Student: What is the target?

Tutor: An HTH luxR-type domain-containing protein from Alphaproteobacteria. The site is a mostly helical surface, with leucines and alanines bordered by charged residues.

Student: The target sequence is: MTGDDPLAVDADEEARLRELMRLLRKADAAAGAEEELIGEFRIPRSRIPERHIEGIRTLTKTEAAVLRFLGWGRANADIATLLVISENTVRVHLNNMCRKLELDGVRELNALAGLFFHPLT

The starting design, a 94-residue minibinder, is: SERRRLRQVRPILRVVARDLRSLSGEMFLYVLSSLANLAGSTGLSSESAERIRAVYDRAFDETLRATASGASPDVLERVKRRSVRELQAILDAA

In silico complex, binder last:
Amino acid sequence: MTGDDPLAVDADEEARLRELMRLLRKADAAAGAEEELIGEFRIPRSRIPERHIEGIRTLTKTEAAVLRFLGWGRANADIATLLVISENTVRVHLNNMCRKLELDGVRELNALAGLFFHPLT
Amino acid sequence: SERRRLRQVRPILRVVARDLRSLSGEMFLYVLSSLANLAGSTGLSSESAERIRAVYDRAFDETLRATASGASPDVLERVKRRSVRELQAILDAA
């Protein structure tokens, strides 16, 4: 019955999400959210696990841009086009970030990017 | 003061914690990170705040590994259930 369209959010779930987002913004405002810079993008410090903080701070501007596009769901070919570089160069950046963030490969990097940059309203 | 902040924050924490289990994995972690930030900057003890931070860091790592390995939704659901249980225990003891 409900969920016939896997992409649809019914009215009750939408209202619950809206209320939760409201409480979340209120909680963040009350806490005085400290932010961390990932290239030119800011995310709340609290979203970054302790073991990744130092690696995040060592990302280059290009690495941060690649990470952001990964978080938005862009494939390597799209990232290469957007940054005007080769796909091989994108892969080099991915590997460098895996090393800096102590990740076991690009699949973990993709997952981490999604967790950092999930589009929220 | 610290007591006033705790009275304002604790109801918010409990409402969010109650609803946390119903969230998607990404939303669950986002909300949990906000709770960890709030706990660290308000009237909870530093020990409680550090325990909530640890809940987030573990949930993040487990979600990261499960997502990267293509684990079933059951694995992610178990991470959420454990994290909510741990969070509730910390809040109840605080």

Where do the outcomes come from?

Tutor: Structures and outcomes alike are computed, and no affinity is measured. Each round alters the binder and compares it with the parent, the best design so far.

Student: What does Tyr30→Leu do in helix 2?

Tutor: It is expected to help, and it carries forward. Tyrosine lies against target Arg47 and Leu120; leucine keeps Arg47 and trades Leu120 for His118. Binder Leu23 also reaches target Leu17. A smaller nonpolar side chain may settle more easily here.

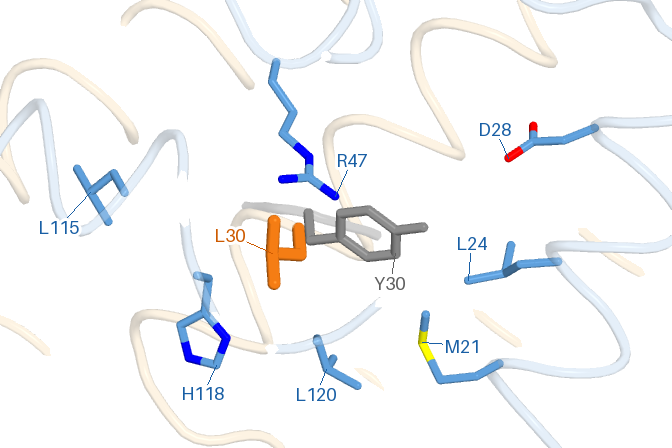
Tyr30→Leu near target Arg47, His118 and Leu120, with the old side chain gray, the new one orange and target residues blue. In every panel, a dashed line is a polar contact in that particular model; the text counts only contacts that most of the models share.

Student: And Val16→Leu, in helix 1?

Tutor: Predicted affinity falls sharply. Valine nestles against target Leu20 and Leu24, but the leucine variant has no reliable placement. The longer side chain may crowd a snug spot.

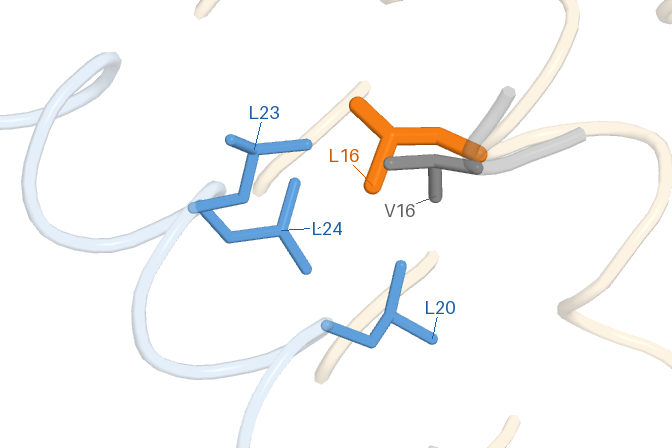
Val16→Leu overlaid on the parent's pose, near target Leu20 and Leu24.

Student: How does Leu64→Ile fare in helix 3?

Tutor: It is computed to be strongly favorable, giving a new parent. Isoleucine keeps leucine's contacts with target Ala111 and Leu112 but leaves Glu108. Elsewhere, contacts rearrange, with binder Ile12 gaining target Ala27 and binder Glu26 gaining Leu115. Branching nearer the backbone may suit this nonpolar patch.

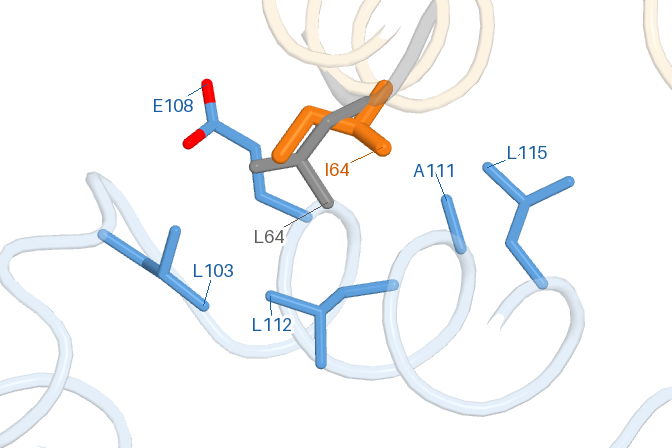
Leu64→Ile near target Glu108, Ala111 and Leu112.

Student: What about Asp57→Tyr, on the same helix?

Tutor: That is expected to hurt badly. Aspartate touches target Pro49 and hydrogen-bonds to the backbone of target Glu50. With tyrosine the binder shifts, and the ring meets target Trp72 and Arg74 instead. Losing that short polar anchor may unseat the helix.

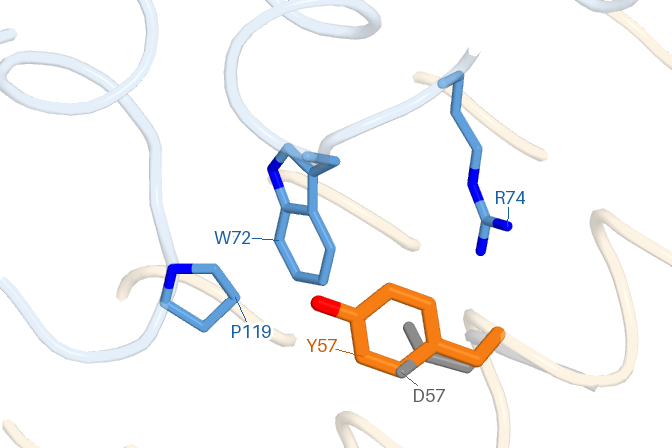
Asp57→Tyr near target Trp72 and Arg74, with the parent overlaid on the variant's pose.

Student: What happens with Val15→Ile, in helix 1?

Tutor: Predicted affinity falls. Neither side chain touches the target consistently, and small gains and losses along helix 2 offer no clear explanation.

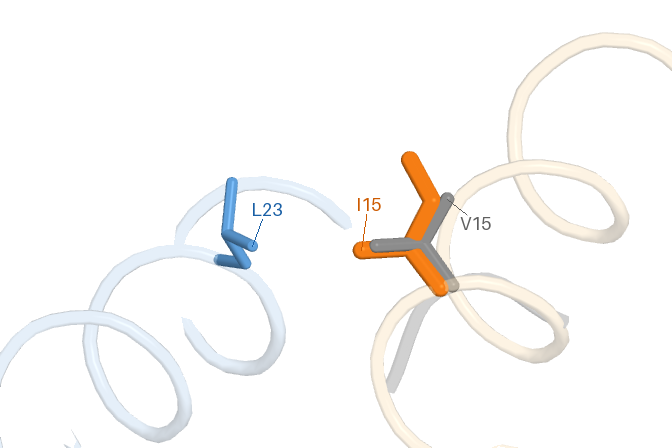
Val15→Ile near target Leu23.

Student: And Thr63→Ile, in helix 3?

Tutor: The substitution is computed to be very unfavorable. Threonine has no persistent target contact in the parent. Isoleucine only grazes target Leu82 in a shifted pose, where binder Glu26 and Leu29 lose target Leu115. Added nonpolar bulk may disturb the seating.

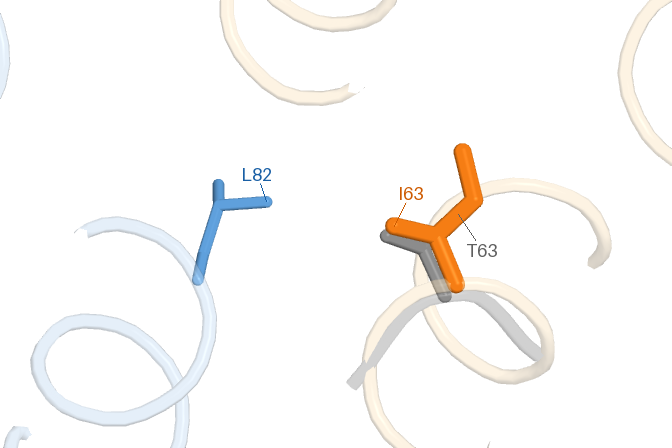
Thr63→Ile near target Leu82, with the parent overlaid on the variant's pose.

Student: Suppose Arg4→Glu, Val15→Ile, Asp19→Gly and Glu50→Arg come together?

Tutor: Predicted affinity rises, and all four enter the parent. Binder positions 4 and 50 have no steady target contact before or after. Gly19 drops aspartate's contact with target Leu20, which Ile15 now brushes, and binder Glu26 gains a hydrogen bond to target His118. Removing a charge beside a leucine could be useful, but no single substitution can take the credit. Val15→Ile alone is unfavorable in the predictions, so context appears to matter.

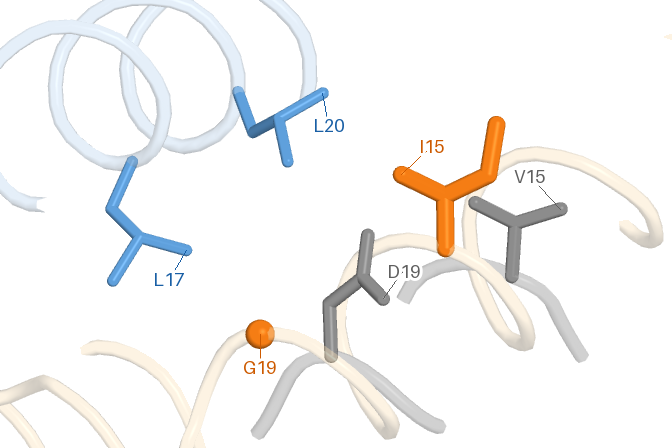
Asp19→Gly and Val15→Ile near target Leu17 and Leu20.

Student: What does Leu30→Glu do?

Tutor: It is expected to hurt. Leucine now contacts target Arg47, His118 and Leu120, whereas glutamate just skims Leu120 and forms no salt bridge with the arginine. Binder Glu26 also loses its hydrogen bond to His118. With tyrosine and glutamate both trailing leucine, this spot seems to prefer moderate nonpolar bulk.

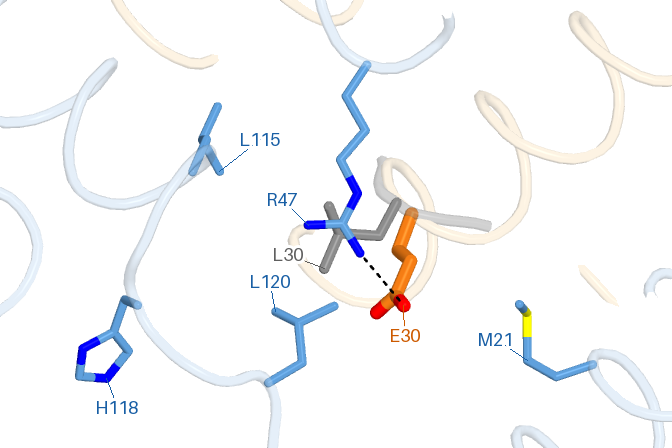
Leu30→Glu near target Arg47, His118 and Leu120.

Student: How about Ser33→Asp, Ser41→Ala, Arg53→Met and Arg65→Gln?

Tutor: Together they are computed to be highly unfavorable, and the binder's position becomes uncertain. In the parent, binder Ser33 and Arg53 touch target Ser46, with Arg53 hydrogen-bonding to its backbone. Binder Ser41 grazes target Ala31, and binder Arg65 sits near the like charge of target Arg51. Methionine cannot replace arginine's hydrogen bond, which may outweigh any relief of repulsion, but the causes are not separable.

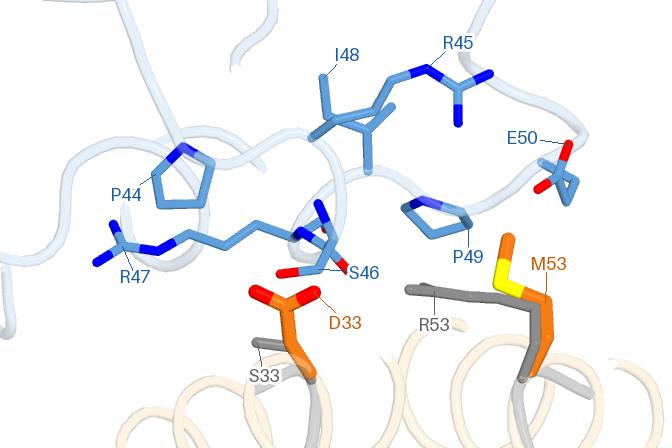
Arg53→Met and Ser33→Asp overlaid on the parent's pose, near target Ser46 and Arg47.

Student: And Gly19→Met, Leu23→Ile, Ser33→Tyr and Phe60→Met?

Tutor: Predicted affinity drops steeply, and no dependable complex emerges. In the parent, Gly19 has no steady partner, Leu23 touches target Leu17, and Ser33 meets target Ser46. Binder Phe60 sits among target Pro49, Leu112, Leu115 and Phe116. Losing that ring or enlarging position 33 could each be costly.

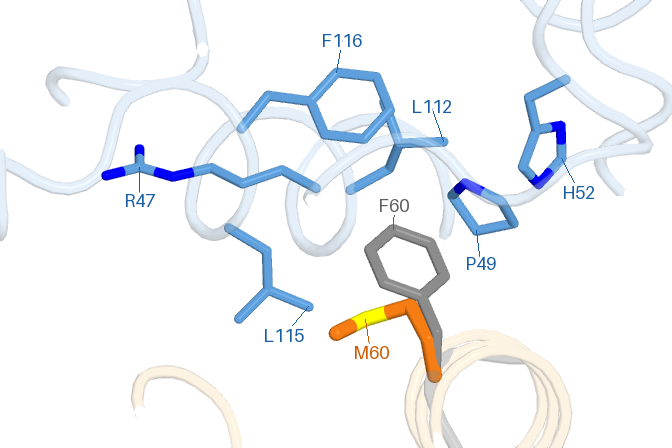
Phe60→Met overlaid on the parent's pose, near target Pro49, Leu112, Leu115 and Phe116.

Student: What about Ser33→Leu alone?

Tutor: This is expected to hurt greatly. Serine fits against target Ser46, while the leucine variant finds no convincing arrangement. Space is probably tight, which also fits the results for the combinations carrying aspartate or tyrosine here.

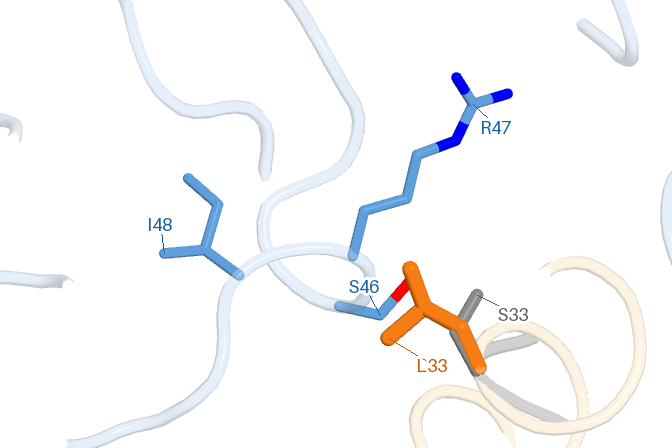
Ser33→Leu overlaid on the parent's pose, near target Ser46, Arg47 and Ile48.

Student: How does Tyr56→His fare in helix 3?

Tutor: It is computed to be unfavorable. Tyrosine lies along target Arg47 and Pro49 and hydrogen-bonds to the Arg47 backbone. Histidine still touches Arg47 but loses the bond and the proline, probably because its reach is shorter.

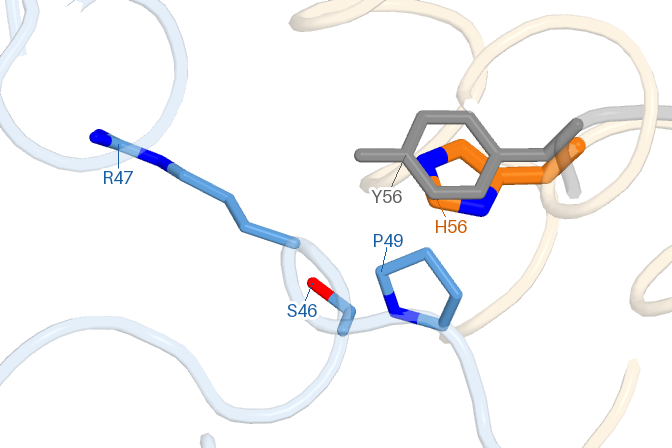
Tyr56→His near target Ser46, Arg47 and Pro49.

Student: And Phe60→Ile?

Tutor: Predicted affinity falls a long way, with no trustworthy binding geometry. Phenylalanine spans the pocket from target Pro49 to Leu112, Leu115 and Phe116. Isoleucine is also hydrophobic, so the ring's size and flat shape seem to matter.

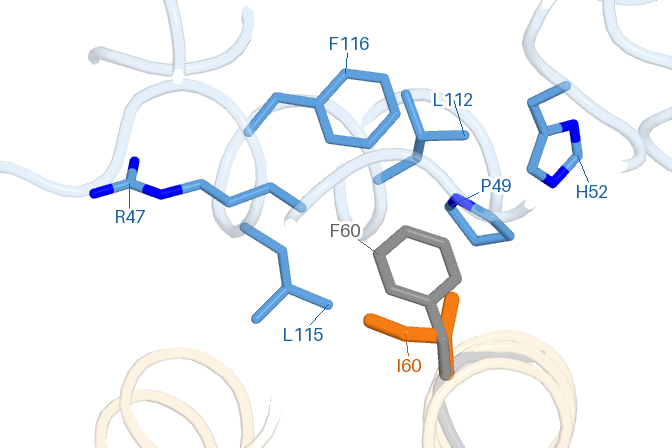
Phe60→Ile overlaid on the parent's pose, near target Pro49, Leu112, Leu115 and Phe116.

Student: What comes of Leu6→Arg, Glu26→Arg, Asn37→Ser and Leu76→Phe?

Tutor: Predicted affinity is about unchanged, and the parent stays. Binder positions 6 and 76 have no regular target partner either way. Arg26, like glutamate, touches target Leu115 and hydrogen-bonds to His118, suggesting that reach matters more than charge. Ser37 loses asparagine's hydrogen bond to target Asp28 and only brushes Ser46. Opposing effects could be cancelling.

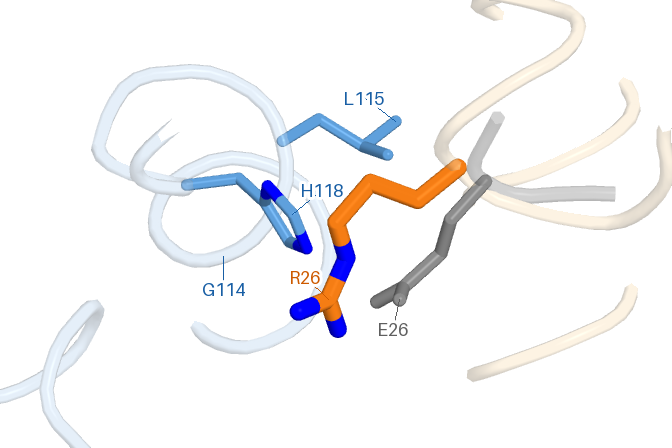
Glu26→Arg near target Leu115 and His118.

Student: What does Asn37→Arg do in helix 2?

Tutor: It is computed to be roughly neutral and is not kept. Arginine replaces the hydrogen bond to target Asp28 with a salt bridge, keeps Ser46, touches Ala33 and bonds to the Gly32 backbone. Binder Val31 meanwhile loses target Met21. The cost of immobilizing and desolvating a long charged side chain may offset the new contacts.

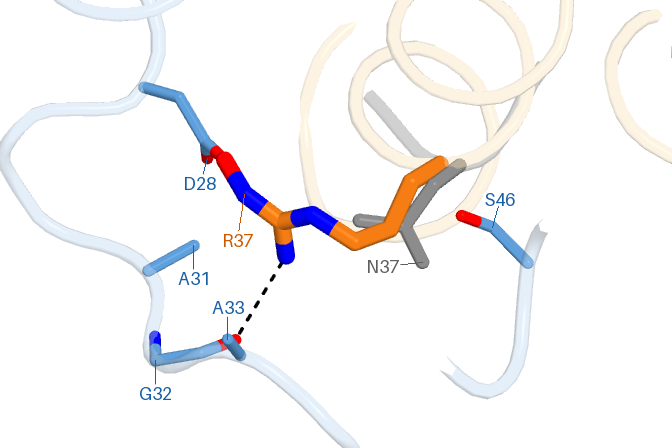
Asn37→Arg near target Asp28, Gly32, Ala33 and Ser46.

Student: And Asp57→Gln?

Tutor: A large fall in affinity is predicted. The binder takes a different pose, with glutamine hydrogen-bonding to target Arg74 in place of aspartate's contacts with target Pro49 and Glu50. Tyrosine and glutamine are both longer and uncharged, so aspartate's length, charge or both may be needed.

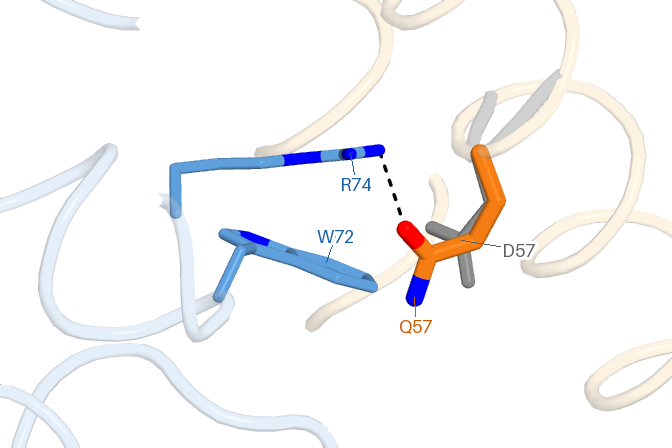
Asp57→Gln near target Trp72 and Arg74, with the parent overlaid on the variant's pose.

Student: How about Leu29→His, in helix 2?

Tutor: It is expected to hurt. Both side chains touch target Leu115, but with histidine, binder Glu26 loses its own contact there. A polar ring is probably a poorer partner for that leucine.

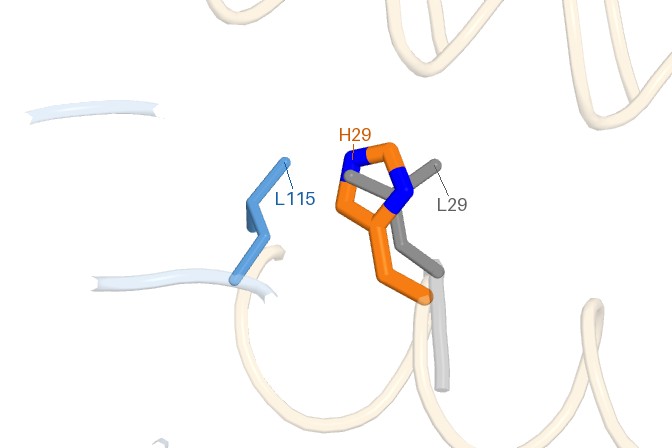
Leu29→His near target Leu115.

Student: What about Met27→Glu, Tyr56→Ala, Phe60→Tyr and Ile64→Leu?

Tutor: The set is computed to be strongly unfavorable, leaving the docking unresolved. It puts a charge where methionine meets target Leu120, removes the tyrosine that bonds to target Arg47, adds a hydroxyl in the nonpolar pocket, and undoes the favorable substitution beside target Ala111 and Leu112. Any of these could contribute.

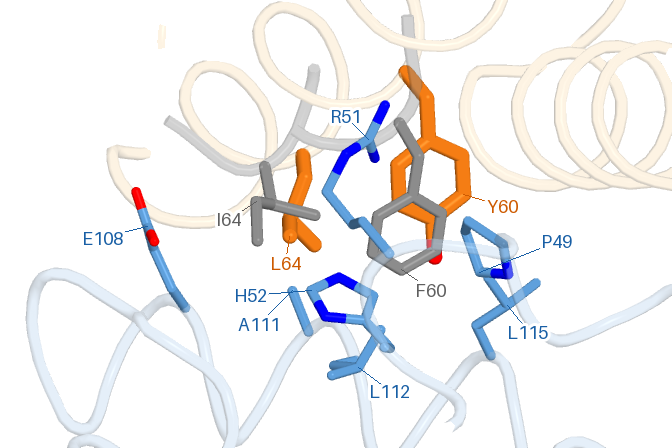
Phe60→Tyr and Ile64→Leu near target Pro49, Ala111, Leu112 and Leu115.

Student: Which design is best overall?

Tutor: The one carrying Arg4→Glu, Val15→Ile, Asp19→Gly, Tyr30→Leu, Glu50→Arg and Leu64→Ile. Its interface is confidently modelled, and its predicted affinity is far above the starting design's.

Its sequence is: SERERLRQVRPILRIVARGLRSLSGEMFLLVLSSLANLAGSTGLSSESARRIRAVYDRAFDETIRATASGASPDVLERVKRRSVRELQAILDAA

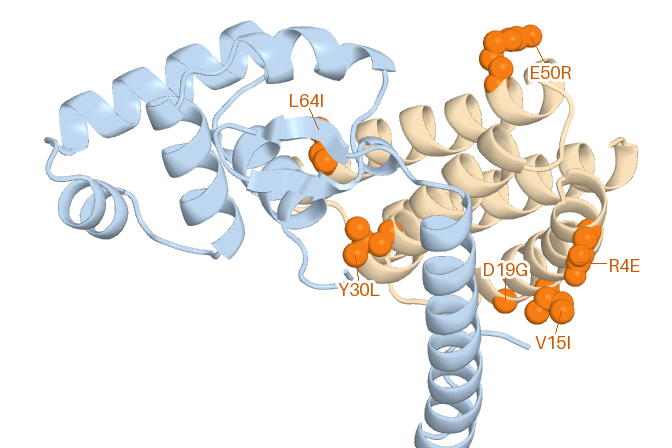
The whole final complex, with the target pale blue, the binder pale orange and side chains that differ from the start as orange spheres.

Student: What does this target want from a binder?

Tutor: The predictions favor a closely fitted nonpolar core: binder Phe60 among target Pro49, Leu112, Leu115 and Phe116, and binder Ile64 against Ala111 and Leu112. Beside it they favor leucines at binder positions 29 and 30, and compact residues at 16 and 33.

They also favor polar anchors, with binder Tyr56 and Asp57 bonding to the backbone of target Arg47 and Glu50. Binder Arg53 bonds similarly to target Ser46, though it is never changed alone. Positions 26 and 37 appear to tolerate other polar side chains.

The changes to avoid, on these predictions, are extra bulk at binder positions 16, 33 or 63, polar replacements at 29 or 30, a shorter side chain at 56, a longer uncharged one at 57, and loss of the ring at 60.